The target is the head completion protein gp6 of Enterobacteria phage HK97.

Target sequence: MAIDVLDVISLSLFKQQIEFEEDDRDELITLYAQAAFDYCMRWCDEPAWKVAADIPAAVKGAVLLVFADMFEHRTAQSEVQLYENAAAERMMFIHRNWRGKAESEEGS

Starting antibody Fv, with heavy and light chains each numbered sequentially: VH: QVQLVQSGAEVKKPGASVKVSCKGSGYTFTEHNMHWVRQAPGQRLEWIGEIFVEIDYAKYNQKFKGRVTLTVDISASTAYMELSSLRSEDTAVYYCARRGLNKHYALDIWGQGTLVTVSS VL: DVVMTQSPLSLPVTPGEPASISCRSSQSRNPFGRKKPVNWYLQKPGQSPQLLIYGNSNRFSGVPDRFSGSGSGTDFTLKISRVEAEDVGVYYCMQGDRLSYTFGQGTKVEIK

Predicted complex (target, then binder):
Amino acid sequence: MAIDVLDVISLSLFKQQIEFEEDDRDELITLYAQAAFDYCMRWCDEPAWKVAADIPAAVKGAVLLVFADMFEHRTAQSEVQLYENAAAERMMFIHRNWRGKAESEEGS
Amino acid sequence: QVQLVQSGAEVKKPGASVKVSCKGSGYTFTEHNMHWVRQAPGQRLEWIGEIFVEIDYAKYNQKFKGRVTLTVDISASTAYMELSSLRSEDTAVYYCARRGLNKHYALDIWGQGTLVTVSS
Amino acid sequence: DVVMTQSPLSLPVTPGEPASISCRSSQSRNPFGRKKPVNWYLQKPGQSPQLLIYGNSNRFSGVPDRFSGSGSGTDFTLKISRVEAEDVGVYYCMQGDRLSYTFGQGTKVEIK
């Protein structure tokens, strides 16, 4: 079951993160917010997070950083910029489900 | 009117901890991040950290990481800063300050300040 | 790590005369490639800091129009066109980004 990013972090906080006051880009901002959230969820790979309340605060902070990086550095971007956001990854590191990642790396 | 009201002055011994409160009123508390800034006597302003009130996530100036904890009580519209392992050089006025919306990270409303004196 | 450098550190003025305060940042852009504008605060004697100018040049609500800000890149200026007695205090420049916030040393403006 997919978690709606706006149940996790308000649109207002996303707009504050990029200093966007107007309402004429809310659909675009929501698109990048959902993309950033989905990236962080896949990066952490934690099946126990079923609802918005399950998401740790540090992961929410990382979502804001990833969102701002995606929004400000490109119009059609891409996970490439997200690999360069070391601060976001450090915030999520302890929340990552490493069990599956170790097996994947071995199996190559 | 938008206002930040801080707890009163504190006198502490080295090694103790202090917890300063900052109550916001006249605005929706969760819409603005809260900052903490200190000023030692005759010195510049020094940023301590920021708490994202909505998500209860704090980040810190590395100088203070490990000794400072920022928290909020949303139901009381109150932010807290706790500084542990106090030293004499931690003697300063401690301010809370609200981040303004769309103001390039400016801190638009400040508390009155809380003097913390650390002396043996 | 950002360093903010103000000049002068002490500025005695005669009422009615102009004043100018400079601020230099060690970085022109944040880690995400955006420009880093400067914000200016006044701390009057015995008071909390108050916001004067944000985003290089925008006056905060209630700030008199004798205060103006300018600059770009790494060099920023606050000007007071005609200093009044109530303008005494310490002026701070500041930059913030999504990672950190840094103040300058302060410029003490006083009546001579």

Every structure and binding outcome described here is computed, not measured.

Heavy Asn102, in CDR-H3, rests against target Glu21. What happens when heavy Asn102Asp gives it a negative charge?

Prediction: Expected affinity is about the same, and the starting design remains the current lead. Aspartate keeps the Glu21 contact, probably because it is so close to asparagine in shape. Heavy His104 gains a hydrogen bond to target Glu21, while light Phe32 loses its backbone bond to target His73.

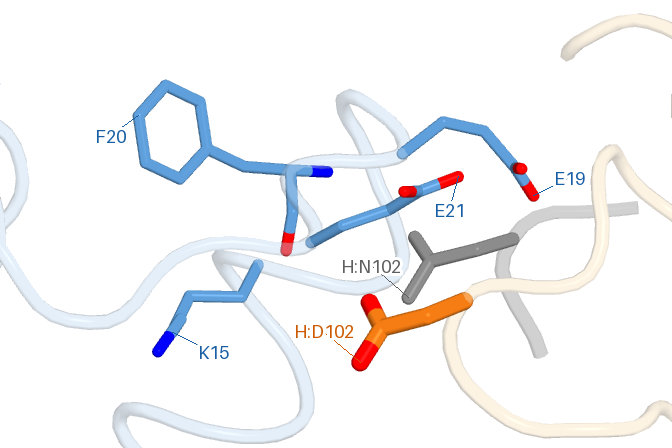
Heavy Asn102Asp, with the old side chain in gray, the new one in orange and target Lys15, Glu19, Phe20 and Glu21 in blue. Each close-up shows one of several predicted models, with close polar atoms joined by dashes; a bond that most other predictions lack is treated as absent in the text.

How does a positive charge fare in the same place beside target Glu21, with heavy Asn102Lys?

Prediction: This variant comes out level with the current lead. Lysine lies against target Phe20 and Glu21, hydrogen-bonds to the Glu21 backbone and forms a salt bridge with Asp23. It also approaches the like charge of target Lys15, and heavy Tyr105 loses a backbone bond to target Glu19, so gains and costs may cancel.

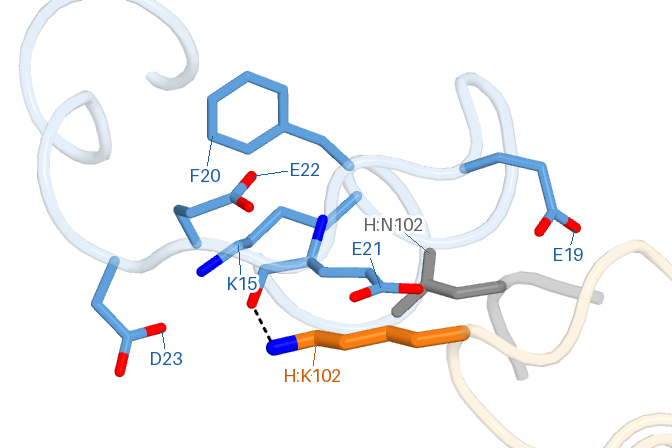
Heavy Asn102Lys beside target Lys15 and the stretch from Glu19 to Asp23.

Heavy His104, in CDR-H3, hydrogen-bonds to target Glu19 through both its backbone and its side chain. What does heavy His104Tyr do?

Prediction: The substitution is expected to reduce affinity greatly. The antibody can no longer be placed reliably on the target, so its new contacts are unknown. The longer tyrosine may be unable to reproduce histidine's hydrogen-bonding geometry.

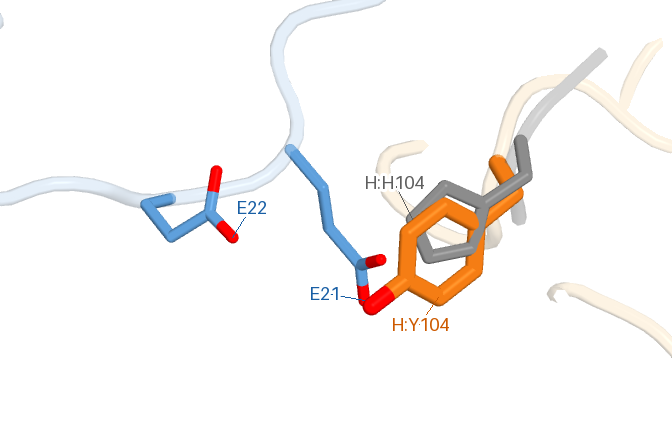
Heavy His104Tyr with target Glu21 and Glu22, the old binder overlaid on the new pose.

Heavy Glu31, in CDR-H1, makes a backbone hydrogen bond to target Gln16. What follows from shortening its side chain with heavy Glu31Asp?

Prediction: Predicted affinity is lower. The backbone bond survives. Packing is lost between heavy Glu54 and target Ser10 and between heavy Tyr105 and target Glu19, but appears elsewhere, as between light Leu99 and target Leu65. These contacts do not clearly explain the decline.

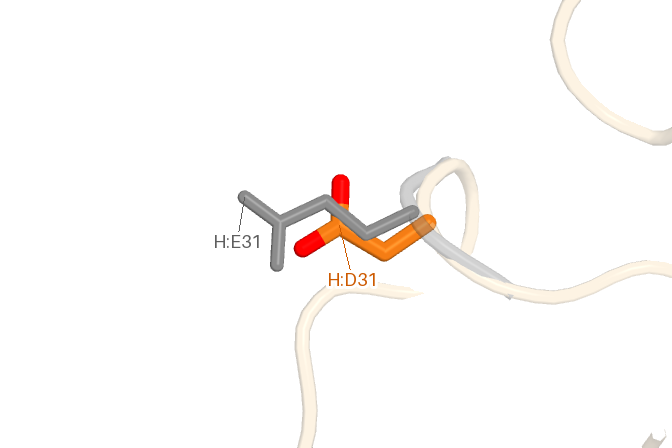
Heavy Glu31Asp, with no target residue near enough to draw.

Heavy Tyr57, in CDR-H2, covers target Ala57, Ala58, Gly61 and Met91. How does heavy Tyr57Val compare?

Prediction: Valine comes out behind in the prediction, and no dependable binding pose emerges. The small alanines and glycine probably leave a shallow helical surface that a broad ring can cover but a short, branched side chain cannot reach.

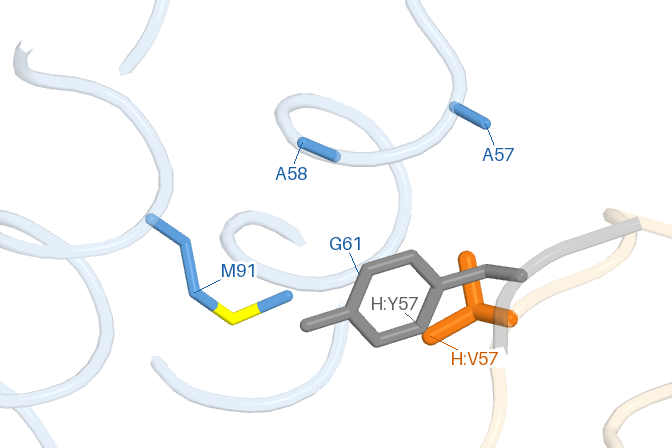
Heavy Tyr57Val with target Ala57, Ala58, Gly61 and Met91.

Light Gly33, in CDR-L1, only grazes target His73. What is the effect of adding a side chain with light Gly33Thr?

Prediction: Computed affinity hardly changes. Threonine finds no lasting contact, and its neighbors trade partners. Light Asn30 and Pro31 reach target Tyr83 and Glu79, respectively, while light Arg34 loses its salt bridge to target Glu72. The starting design is still the current lead.

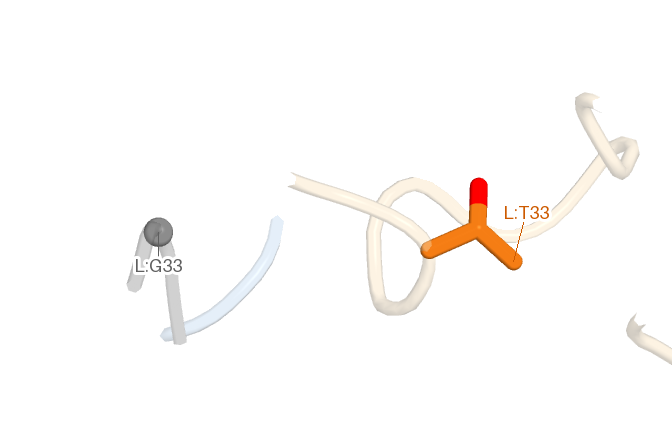
Light Gly33Thr, the old binder overlaid on the new pose, with no target residue in drawing range.

Heavy Phe52, in CDR-H2, sits against target Leu13 and Leu64. What does replacing the ring through heavy Phe52Leu bring?

Prediction: The substitution is expected to enhance affinity slightly, and the variant becomes the current lead. The new leucine just brushes target Leu64, so added contact does not explain the gain. A smaller nonpolar side chain may let the surrounding loops settle more easily against the target's helices.

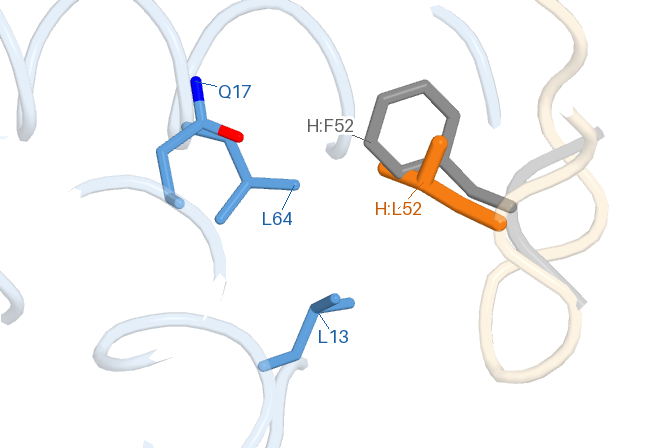
Heavy Phe52Leu among target Leu13, Gln17 and Leu64.

With heavy Leu52 in place, heavy Asn102 still touches target Glu21. Where does heavy Asn102Tyr stand?

Prediction: Predicted affinity is higher, and this substitution is carried forward too. Tyrosine spreads across target Lys15, Gln16, Glu19, Phe20 and Glu21, where a helix gives way to a loop. Even charged and polar residues offer carbon surfaces for a ring to lie on. That broad contact apparently outweighs the loss of backbone hydrogen bonds from heavy Glu31 to target Gln16 and from heavy Tyr105 to target Glu19.

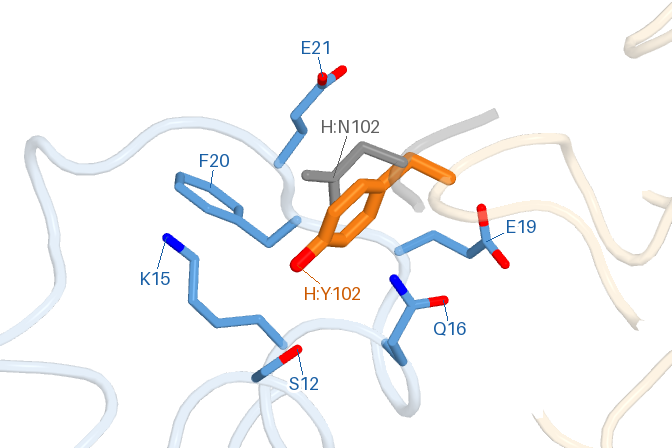
Heavy Asn102Tyr with target Ser12, Lys15, Gln16 and Glu19 to Glu21.

In the current lead, heavy Ile55 of CDR-H2 contacts target Leu13 and Lys60. What happens with its isomer, in heavy Ile55Leu?

Prediction: The variant falls far behind in the prediction, with no trustworthy pose to inspect. Size and hydrophobicity are nearly unchanged, which points to shape: isoleucine branches next to the backbone, whereas leucine carries its bulk farther out.

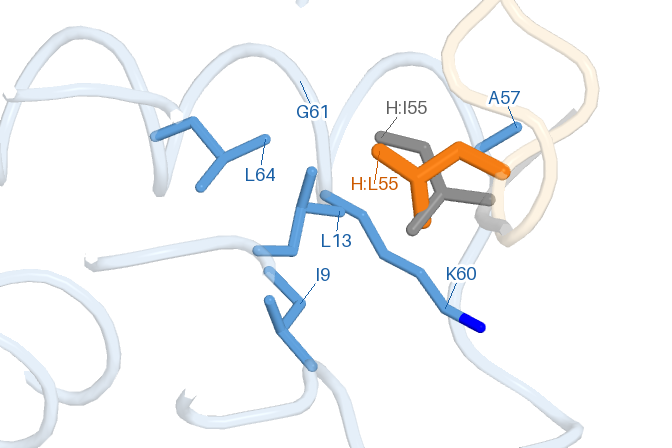
Heavy Ile55Leu near target Ile9, Leu13, Lys60 and Leu64.

Heavy Tyr102 spans target Lys15, Gln16 and Glu19 to Glu21. What results when heavy Tyr102Gly removes the side chain?

Prediction: Modelled affinity is lower, so tyrosine stays. Glycine makes a backbone hydrogen bond to target Glu21, and the backbone bonds of heavy Glu31 and Tyr105 return. These seem insufficient to replace the ring's packing, and glycine may also loosen the loop.

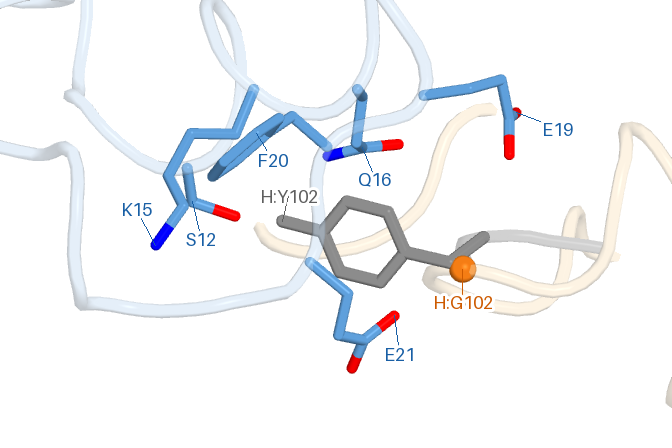
Heavy Tyr102Gly beside target Lys15, Gln16, Glu19, Phe20 and Glu21.

Light Arg34, in CDR-L1, lies against target Glu72 and forms a salt bridge with it. How does an uncharged side chain perform here, in light Arg34Ile?

Prediction: It comes out slightly ahead in the prediction and joins heavy Leu52 and Tyr102 in the current lead. Isoleucine keeps the packing against Glu72 without the salt bridge. Light Arg98 also pairs with that glutamate, so a second flexible arginine may add little, though the contacts alone do not explain the gain.

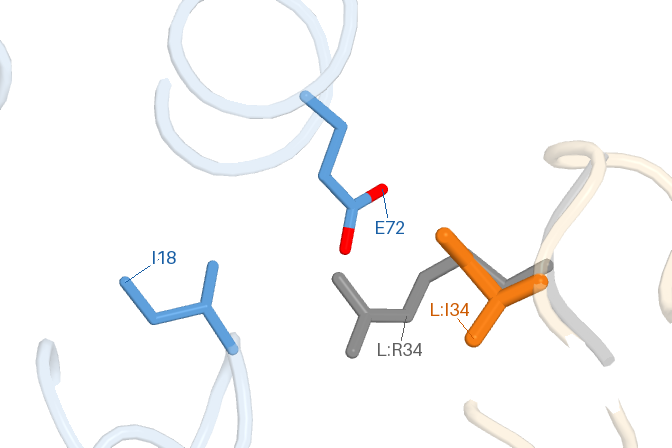
Light Arg34Ile with target Ile18 and Glu72.

Light Phe32, in CDR-L1, touches target Asp69 and His73 in the starting design but has no consistent partner in the current lead. What does light Phe32Ile change?

Prediction: Expected affinity stays much the same, and phenylalanine is retained. Isoleucine reaches target Glu72 and heavy Arg99 gains a hydrogen bond to target Gln16, while heavy Tyr57 loses touch with target Met91. The exchange appears roughly even.

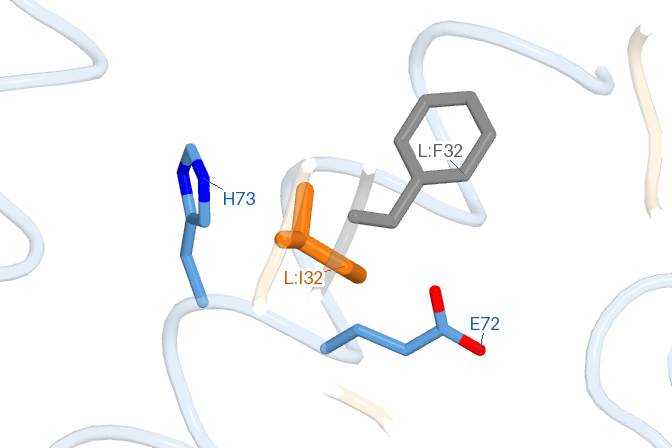
Light Phe32Ile near target Glu72 and His73.

Heavy Tyr57 now rests on target Ala57, Ala58 and Met91. What comes of removing its hydroxyl with heavy Tyr57Phe?

Prediction: The two are about even in the prediction, and the current lead stands. Phenylalanine keeps those contacts and adds target Gly61, while light Pro31 and Phe32 gain backbone hydrogen bonds to the target. Taken with the valine variant, this suggests that the ring matters more than the hydroxyl.

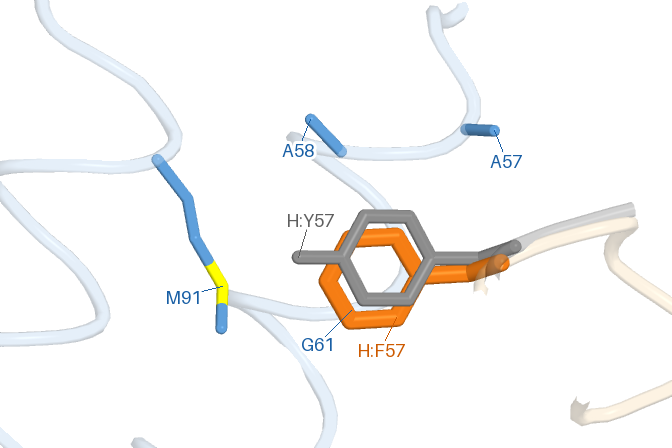
Heavy Tyr57Phe with target Ala57, Ala58, Gly61 and Met91.

Heavy His104 holds target Glu19 through a backbone hydrogen bond in the current lead. How does heavy His104Arg fare beside this acidic residue?

Prediction: Arginine is expected to reduce affinity. It keeps the backbone bond and lies along Glu19 without forming a salt bridge, while heavy Tyr105 loses its packing there. Since tyrosine also falls behind at this position, histidine's compact size may be what suits it.

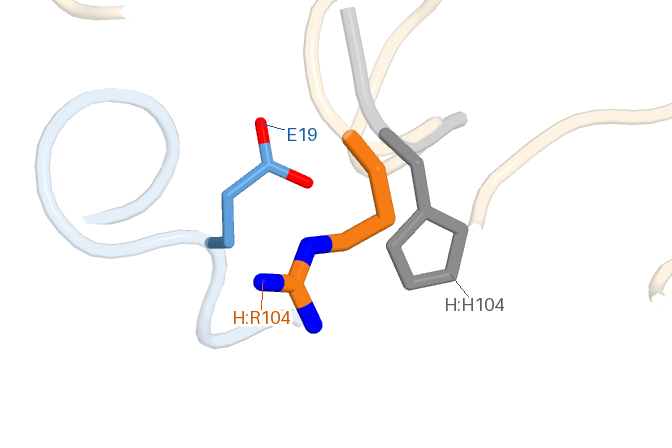
Heavy His104Arg beside target Glu19.

Heavy Leu52 makes only glancing contact with target Leu64. What happens when heavy Leu52Val makes it smaller still?

Prediction: Predicted affinity is essentially unchanged, and leucine is kept. Valine touches target Leu13 instead. Heavy Lys103 gains a backbone bond to target Glu19, while heavy Arg99 loses its bond to the backbone of target Gln16. Either modest aliphatic side chain seems to fit this nonpolar patch.

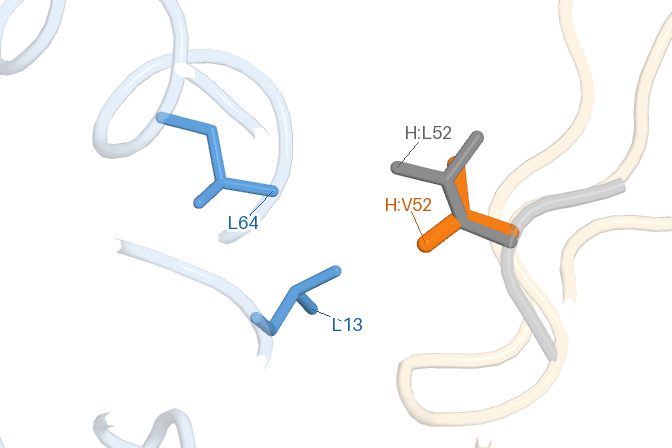
Heavy Leu52Val with target Leu13 and Leu64.

Light Phe32 still lacks a stable target contact. What does a long, positive side chain do there, in light Phe32Arg?

Prediction: The variant roughly ties in the prediction and is not carried forward. Arginine forms a salt bridge with target Glu79, and light Arg29 reaches target Tyr83. Losses in CDR-H3 may offset this, as heavy Arg99 gives up its bond to target Gln16 and heavy Tyr105 its packing against target Glu19.

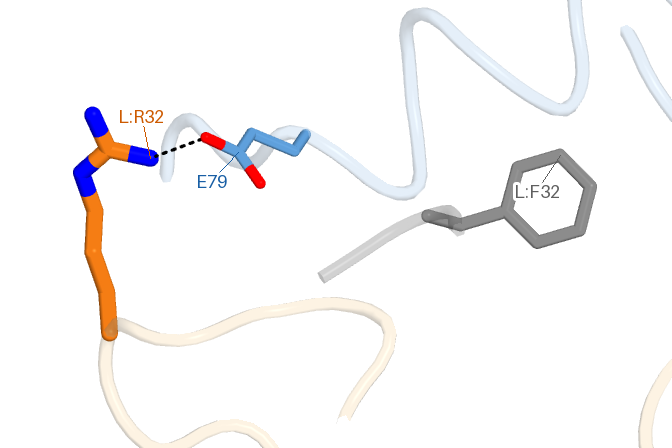
Light Phe32Arg with target Glu79, the old binder overlaid on the new pose.

Light Ile34 leans on target Glu72. How does light Ile34Leu compare?

Prediction: Computed affinity is lower. Leucine still touches Glu72, while at target Glu19 heavy Tyr105 loses its packing and heavy Lys103 gains a backbone bond. Both shifts also occur in the neutral heavy Leu52Val variant, so the contacts leave this result unexplained.

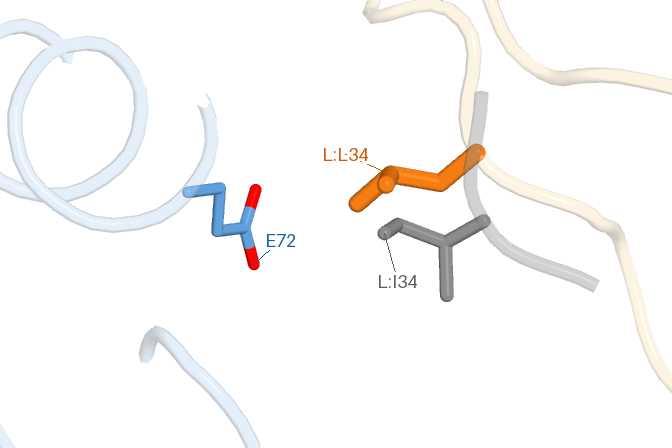
Light Ile34Leu beside target Glu72.

Heavy Tyr102 continues to cover target Lys15, Gln16 and Glu19 to Glu21. What does heavy Tyr102Gly do now that the current lead carries light Ile34?

Prediction: Predicted affinity is much lower. Glycine merely skims target Glu19 and Glu21, this time without a hydrogen bond to Glu21, although heavy Tyr105 regains its backbone bond to target Glu19. Lost ring packing is again the likely cost.

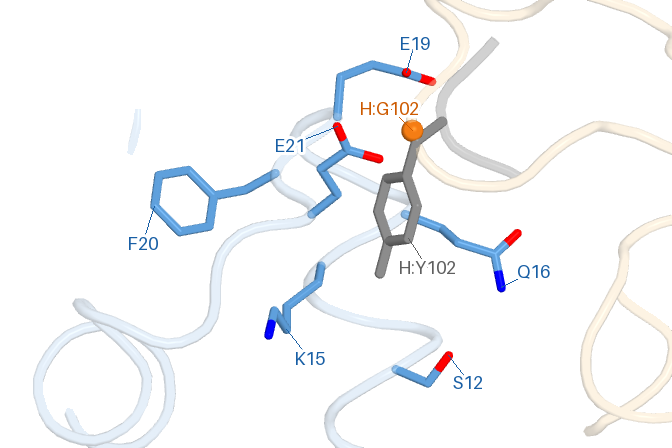
Heavy Tyr102Gly with target Ser12, Lys15, Gln16 and Glu19 to Glu21.

Heavy Leu52 remains just within reach of target Leu64. What happens when heavy Leu52Phe restores the starting residue?

Prediction: The reversal is expected to reduce affinity sharply, and it yields no reliable pose. The drop is much larger than the slight gain from the original swap. The later substitutions may favor a fit with less room for the ring, but there are no contacts to confirm this.

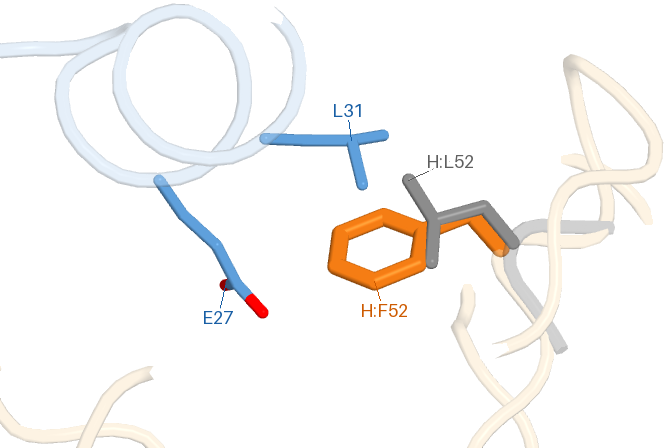
Heavy Leu52Phe with target Glu27 and Leu31, the old binder overlaid on the new pose.

The best design overall combines heavy Phe52Leu, heavy Asn102Tyr and light Arg34Ile. It comes out far ahead of the starting design in the prediction, and its interface is modelled with moderate confidence.

Final sequences: VH: QVQLVQSGAEVKKPGASVKVSCKGSGYTFTEHNMHWVRQAPGQRLEWIGEILVEIDYAKYNQKFKGRVTLTVDISASTAYMELSSLRSEDTAVYYCARRGLYKHYALDIWGQGTLVTVSS VL: DVVMTQSPLSLPVTPGEPASISCRSSQSRNPFGIKKPVNWYLQKPGQSPQLLIYGNSNRFSGVPDRFSGSGSGTDFTLKISRVEAEDVGVYYCMQGDRLSYTFGQGTKVEIK

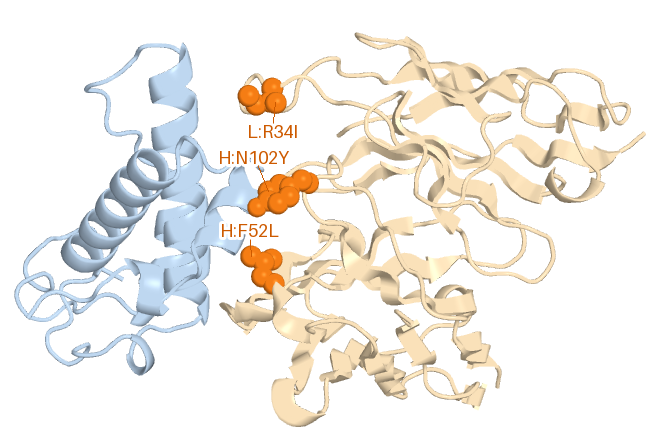
The final complex, with the target in pale blue, the binder in pale orange and side chains that differ from the start as orange spheres.

The predictions favor a binder whose CDR-H3 covers the target from Lys15 to Glu21, with a broad tyrosine at heavy 102 and a compact histidine at heavy 104. In CDR-H2 they favor an aromatic ring at heavy 57, isoleucine at heavy 55, and leucine or valine at heavy 52. Beside target Glu72, isoleucine is preferred at light 34, while light 32 and 33 tolerate the substitutions tried.

Polar contacts also carry the modelled interface: heavy Glu54 hydrogen-bonds to target Ser10, heavy Arg99 pairs with target Glu19, and light Arg98 pairs with target Glu72. No variant tests these antibody positions.

The predictions argue against glycine at heavy 102, valine at heavy 57, larger residues at heavy 104, aspartate at heavy 31 and a return to phenylalanine at heavy 52. They also disfavor leucine in place of isoleucine at heavy 55 or light 34. At the positions varied, predicted affinity benefits more from well-fitting shape than from extra salt bridges.